The RNA-binding S4 domain-containing protein poses a problem of mixed chemistry. Its lysines and acidic residues lie among isoleucines and leucines, so a binder has to cover nonpolar surface without stranding charged groups or backbone carbonyls away from water. The binder here is a 126-residue nanobody. All structures and binding effects described are computed rather than measured.

Target sequence: MEIIKIKDEFIKLGQVLKLAGWVGSGLDAKMVILDGLVKVNGEIVLQRGKKIYQGDIVEFDGKSLKVQN

Starting design: EVQLVESGGGVVQPGGSLRLSCAASGFSDDSDIMYWYRQAAGIERELIASILDESTMFWVKSVKGRFTISRDNSENTMYLQMNSLRAEDTGLYYCAKMANGDDDDAPNFTGTQIYWGQGTLVTVSS

Numbering runs sequentially along each chain and follows no antibody scheme. Every edit is to the binder, and each design is built on the running best, initially the starting design.

The first design carries S55Y in CDR2, where S55 rests against target K7 and shares a backbone hydrogen bond with it. Against the target, the variant shows about the same predicted affinity. Y55 still lies against K7 but loses the hydrogen bond, which suggests that the bond is dispensable or that the ring compensates. The edit is not kept.

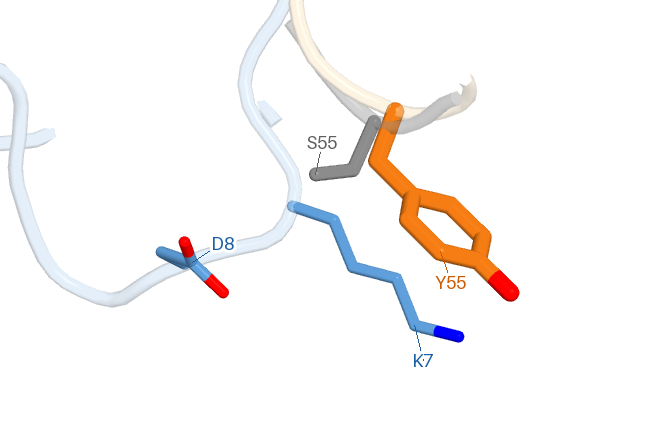
S55Y beside target K7 and D8, with the old side chain gray, the new one orange and target residues blue. In every panel, a dashed line is a polar contact in that particular model; the text follows the consensus of the predictions, so the two can differ.

N108D changes a CDR3 residue that has no lasting contact with the target. Under this edit, predicted binding is essentially unaffected. D108 forms salt bridges with target K30 and R48, and binder M98 gains contact with target G24. The new ion pairs may only repay the cost of shedding water. N108 stays.

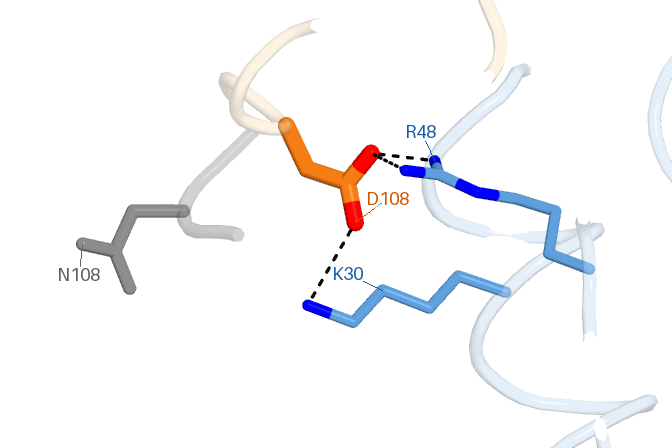
N108D with target K30 and R48, the old binder superimposed on the new pose.

I33E and Y35F come together in CDR1. I33 sits against target K18 and L19, while Y35 hydrogen bonds to the K18 backbone. The variant is predicted to be a far worse binder than the running best. It has no reliable pose, so new contacts are unknown. A charge against nonpolar surface and the loss of the tyrosine hydroxyl are both plausible costs.

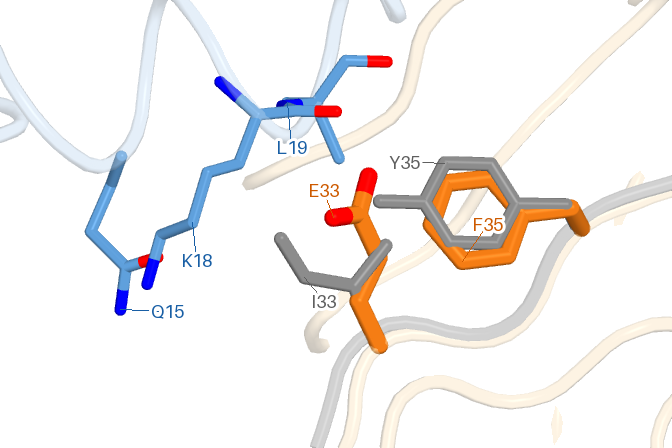
I33E and Y35F, overlaid on the earlier pose, near target Q15, K18 and L19.

The next design combines S50Y, M57Q and D104E. S50 hydrogen bonds to the backbone of target L19, M57 pairs backbone to backbone with target K5, and the D104 backbone bonds to target R48. The variant loses much of its predicted affinity and cannot be placed with confidence. Since the latter bonds use the binder's main chain, crowding by Y50 is the likeliest cause, though it is not isolated.

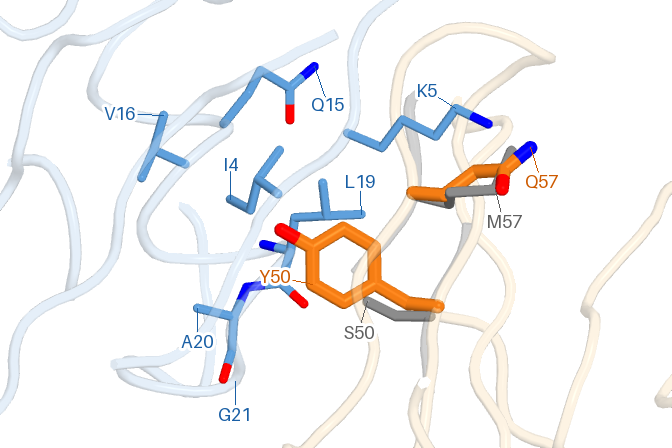
S50Y and M57Q, overlaid on the earlier pose, near target I4, K5, L19 and A20.

I33F, S50E and W59Y alter the isoleucine against target K18 and L19, the serine bonded to the L19 backbone, and the tryptophan lying on target K5. The predicted result is much poorer binding. No dependable pose emerges. The larger residues at 33 and 50 may not fit around L19, but the effects cannot be separated.

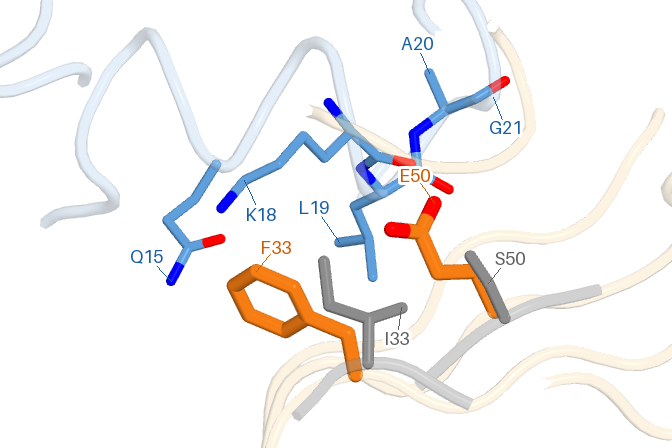
I33F and S50E, overlaid on the earlier pose, near target K18, L19 and A20.

L52H and A106W enlarge or reshape marginal contacts: L52 grazes target Q15 and L19, and A106 grazes target K30 and R48. Modelled with the target, the variant appears to be a weaker binder. Yet H52 hydrogen bonds to Q15, W106 lies against K30, and binder D104 gains a salt bridge to R48. These added contacts do not explain the loss, and the starting design remains the running best.

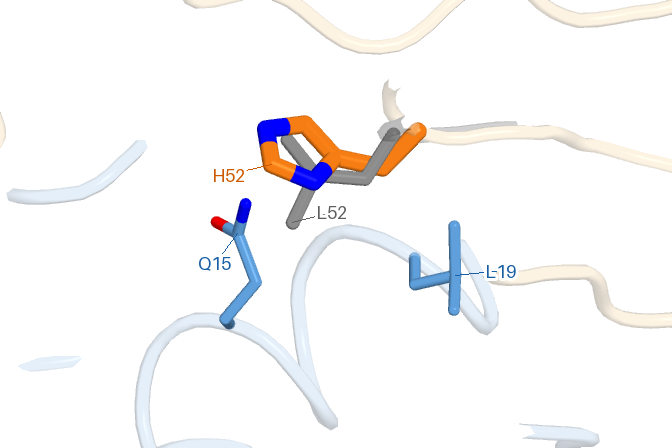
L52H beside target Q15 and L19.

T56S removes a methyl group from a CDR2 residue that only brushes target K5, I6, I11 and L19. The variant shows a gain in predicted affinity. S56 settles against I6, perhaps because an unbranched side chain lets CDR2 sit closer to the target strand. T56S is carried forward.

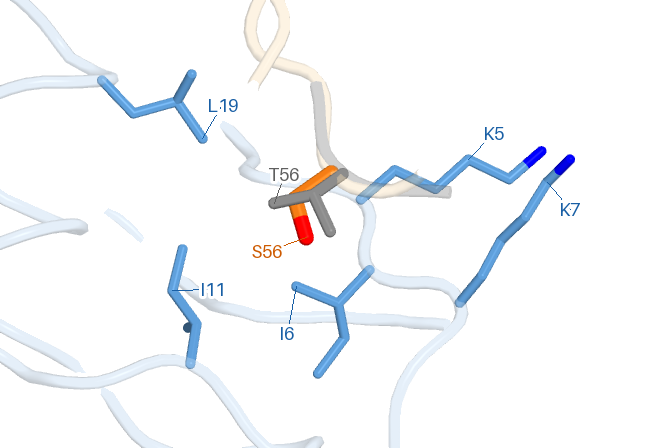
T56S among target K5, I6, K7, I11 and L19.

S56M and F58R replace that serine on target I6 and the phenylalanine nestled among target E2, I4, L19 and A20. Under these edits, predicted binding is far worse, and the pose is uncertain. Arginine would bring charge into a largely nonpolar patch, and methionine may crowd the strand. Either could be responsible.

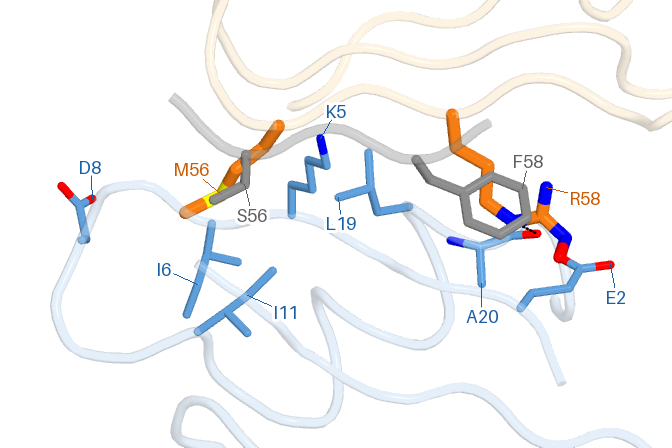
F58R and S56M near target E2, I6, I11, L19 and A20.

G101L and F109W are both in CDR3. In the running best, G101 lightly touches target K18, and F109 lightly touches target L27. The variant is predicted to bind better than the running best. W109 lies against target G26 and L27, while L101 still only skims K18. Binder L52 also gains contact with target L19, and binder W59 with target I3. The broader ring is a plausible source of the gain, but neither edit is tested alone. Both are carried forward.

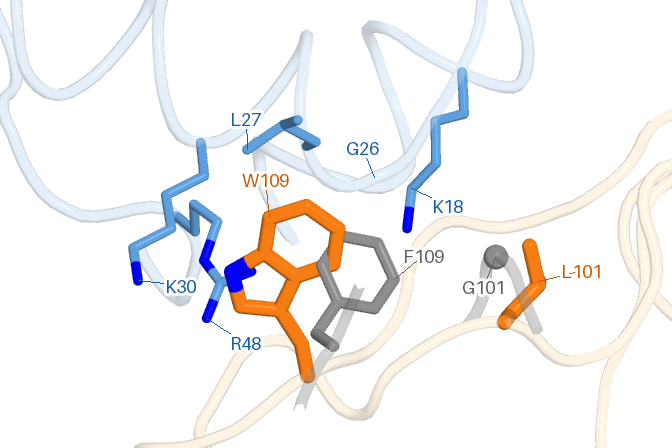
F109W and G101L with target K18, G26, L27, K30 and R48.

D104R and W109D come next. D104 at this stage forms a salt bridge with target K18, and both touches and bonds to target R48, while W109 covers target G26 and L27. The variant loses predicted affinity. R104 keeps the backbone bond to R48 without the salt bridge, D109 hardly reaches G26 and L27, and the recently gained contacts of binder L52 and W59 disappear. Charge reversal near basic residues and lost aromatic packing may both contribute.

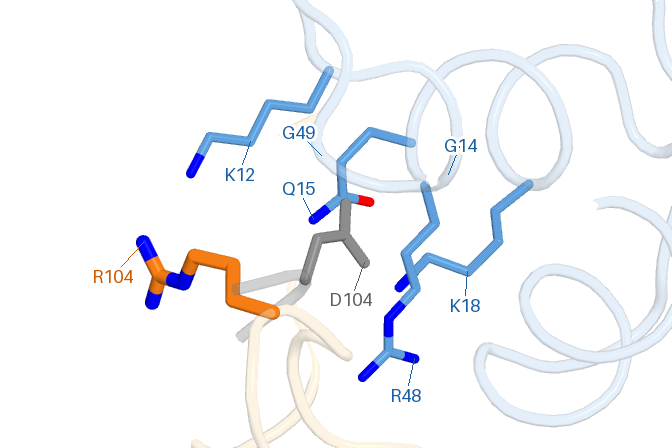
D104R near target K12, Q15, K18 and R48.

S50D and F58L change the serine bonded to the backbone of target L19 and the ring lying on target E2, I4, L19 and A20. The computed outcome is much poorer binding, with no trustworthy pose. Aspartate cannot normally donate a hydrogen bond as serine does, and leucine offers less surface than phenylalanine, so both edits are suspect.

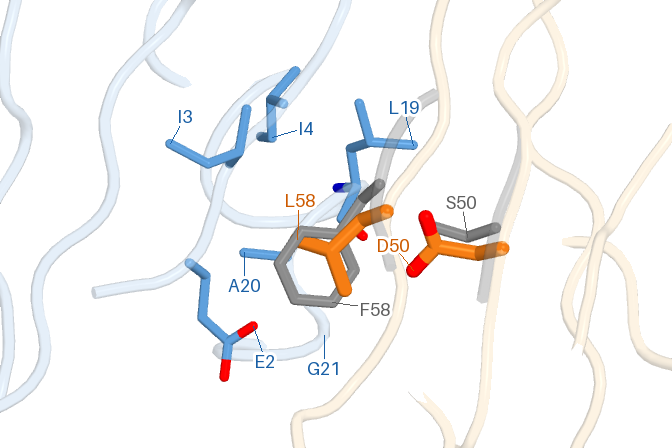
F58L and S50D near target E2, I4, L19 and A20.

Another design joins S50Y, W59T and M98S. S50 bonds to target L19, W59 rests on target I3 and K5, and M98 lies along target K18, G24 and S25. In the model, this is a far weaker binder, and its placement is unresolved. Bulk at 50 is again a possible cause, as is the packing given up by the shorter side chains.

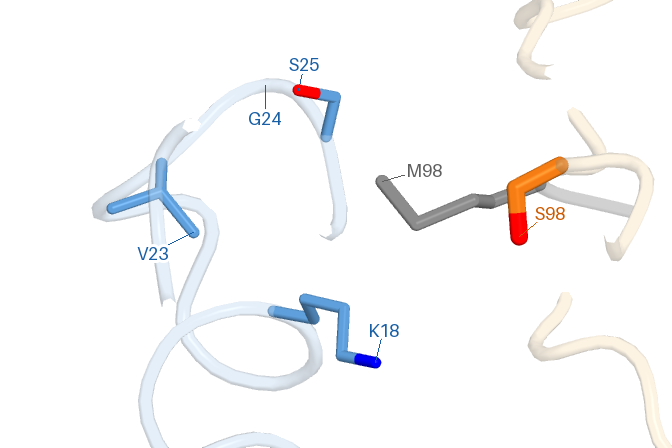
M98S, overlaid on the earlier pose, near target K18, V23, G24 and S25.

Y35D, M98F and W109R replace the tyrosine bonded to the backbone of target K18, the methionine along target K18, G24 and S25, and the tryptophan on target G26 and L27. The variant shows a large loss in predicted affinity. With no credible pose, the cause is uncertain, but exchanging aromatic contacts for charges could disrupt this side of the interface.

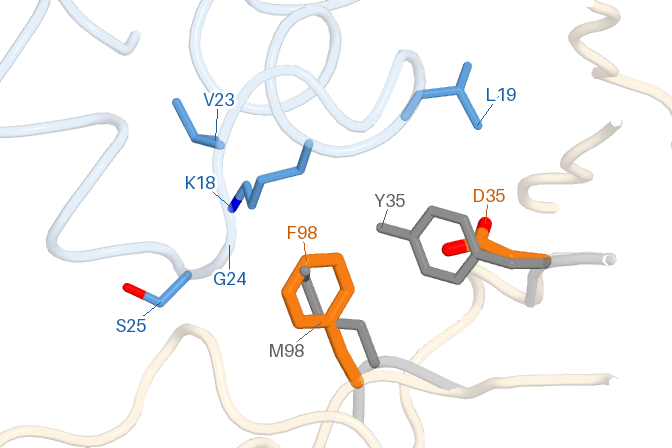
M98F and Y35D, overlaid on the earlier pose, near target K18, L19, G24 and S25.

Y35V and T112A alter the same hydrogen-bonding tyrosine and a CDR3 threonine that skims target G24, S25 and G26. Under this pair, predicted binding is far worse. V35 makes no stable contact, A112 only brushes S25, and binder L52 and W59 lose their packing against target L19 and I3, respectively. Because T112 touches so little, the likelier cause is that valine has neither the reach nor the hydroxyl of tyrosine.

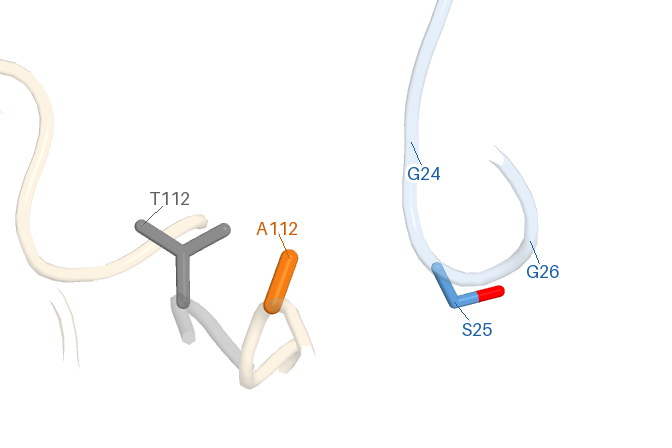
T112A beside target G24, S25 and G26.

F58L alone changes the ring that contacts target E2, I4, L19 and A20. The variant is predicted to be a far worse binder than the running best. L58 retains I4, L19 and A20 but loses E2. Binder W59 slips off target I3, although binder S50 gains packing against L19. Hydrophobicity alone seems insufficient here, and the size and flat shape of the ring probably matter.

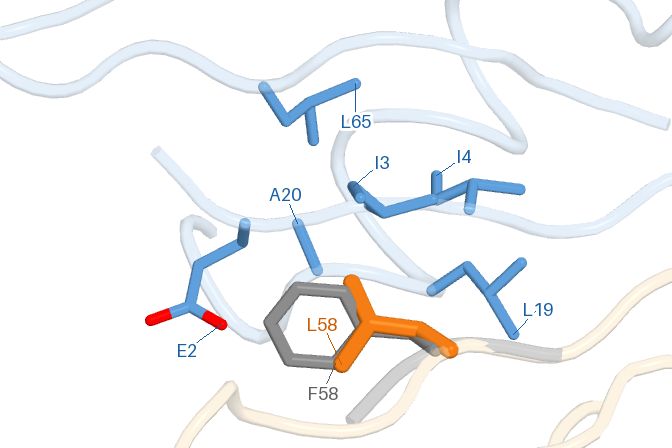
F58L among target E2, I3, I4, L19, A20 and L65.

F58S puts a small polar residue in place of the same ring between target strand and helix. The variant loses a great deal of predicted affinity. S58 touches target M1 and I4 and hydrogen bonds to the backbone of target L19, while binder W59 again leaves target I3. The new bond apparently cannot replace the nonpolar surface that phenylalanine buries.

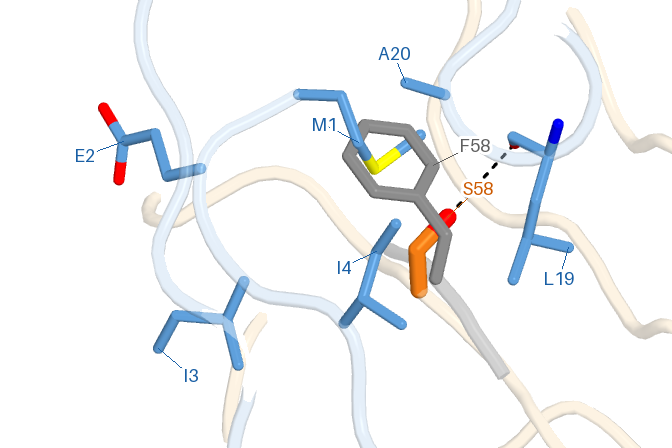
F58S among target M1, E2, I4, L19 and A20.

S56T, M57T and F58L span the CDR2 stretch that touches target I6, pairs with the backbone of target K5, and covers the patch around target I4 and L19. The prediction is much poorer binding. T56 returns to glancing contacts, T57 preserves the backbone bond, and L58 again misses target E2. F58L causes a large loss by itself, so this design says little about the side chain at 57.

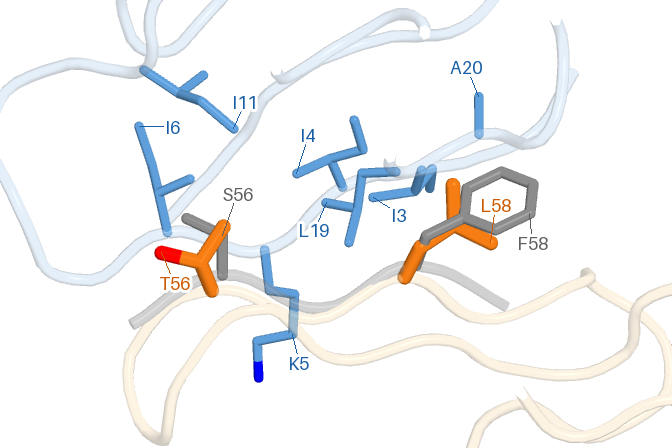
F58L and S56T near target I4, K5, I6, L19 and A20.

E54Y changes a CDR2 glutamate that just reaches target K7. Modelled in the complex, the variant seems about as strong a binder as the running best. Y54 finds no steady partner, and binder S55 trades its backbone bond with K7 for packing. The side chain at 54 probably faces mostly solvent. The edit is not kept.

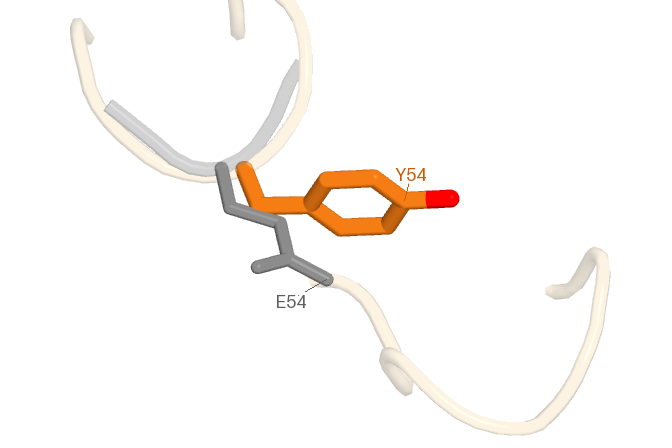
E54Y, with no target residue close enough to be drawn.

E54D, W59E and D105L are made together. E54 grazes target K7, W59 lies on target I3 and K5, and D105 grazes target K12. The variant shows a gain in predicted affinity. D54 sits near the like charge of target D8, E59 only brushes target E2 and I3, and L105 only brushes target K12 and R48, so the edited residues' contacts do not explain the gain. Nearby, binder S56 gains a hydrogen bond to the K7 backbone as binder S55 exchanges its own for packing, and binder L52 loses its packing against target L19. A resettling of CDR2 may help, but no single edit can be credited. All three are kept.

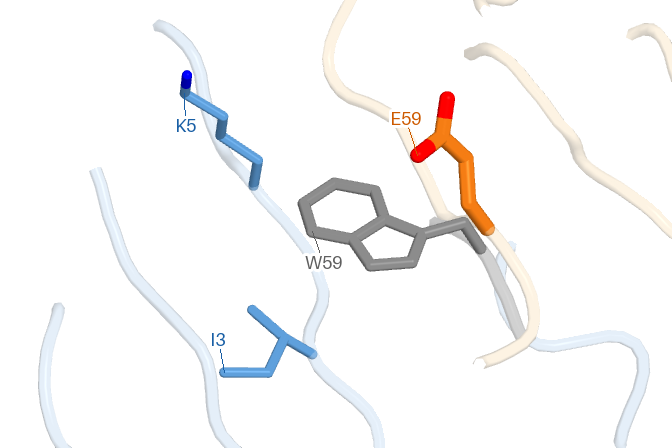
W59E beside target I3 and K5.

This last design is the best overall and is predicted to bind far better than the start. It carries E54D, T56S, W59E, G101L, D105L and F109W, and its interface is modelled with confidence.

Final design: EVQLVESGGGVVQPGGSLRLSCAASGFSDDSDIMYWYRQAAGIERELIASILDDSSMFEVKSVKGRFTISRDNSENTMYLQMNSLRAEDTGLYYCAKMANLDDDLAPNWTGTQIYWGQGTLVTVSS

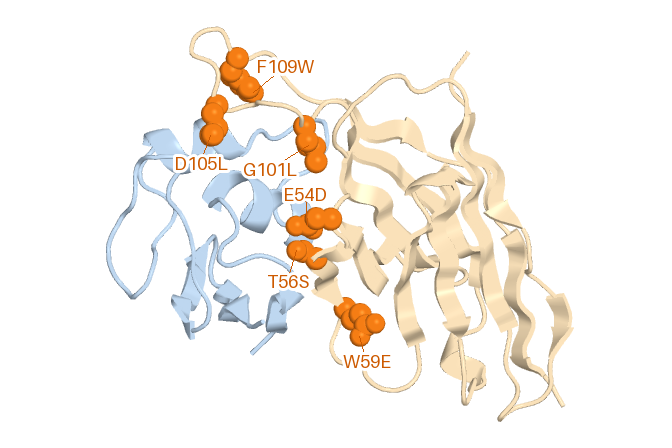
The final complex, with the target pale blue, the binder pale orange and side chains that differ from the start as orange spheres.

The predictions favor a binder that holds both the target's first strand and the helix bearing K18 and L19. The clearest requirement is phenylalanine at binder position 58, covering target E2, I4, L19 and A20, where leucine and serine each fall far short. Beside it, the predictions favor a small, unbranched serine at 56 against target I6, with the backbone of 57 paired to target K5.

At the helix, they favor keeping the binder's nonpolar I33 and M98, the hydroxyls of Y35 and S50 for bonding to the target backbone, and an acid at 104 opposite target K18. These preferences rest on combined edits and are less certain. Tryptophan at 109 arrives with a predicted gain, but it is not a firm contact in the final model. Binder positions 54, 55 and 108 tolerate the single edits tried.

The changes to avoid, on this evidence, are removing the ring at 58, adding bulk or charge at 33 or 50, replacing Y35, and reversing the charge at 104. Extra salt bridges or hydrogen bonds at the rim do not by themselves improve predicted binding.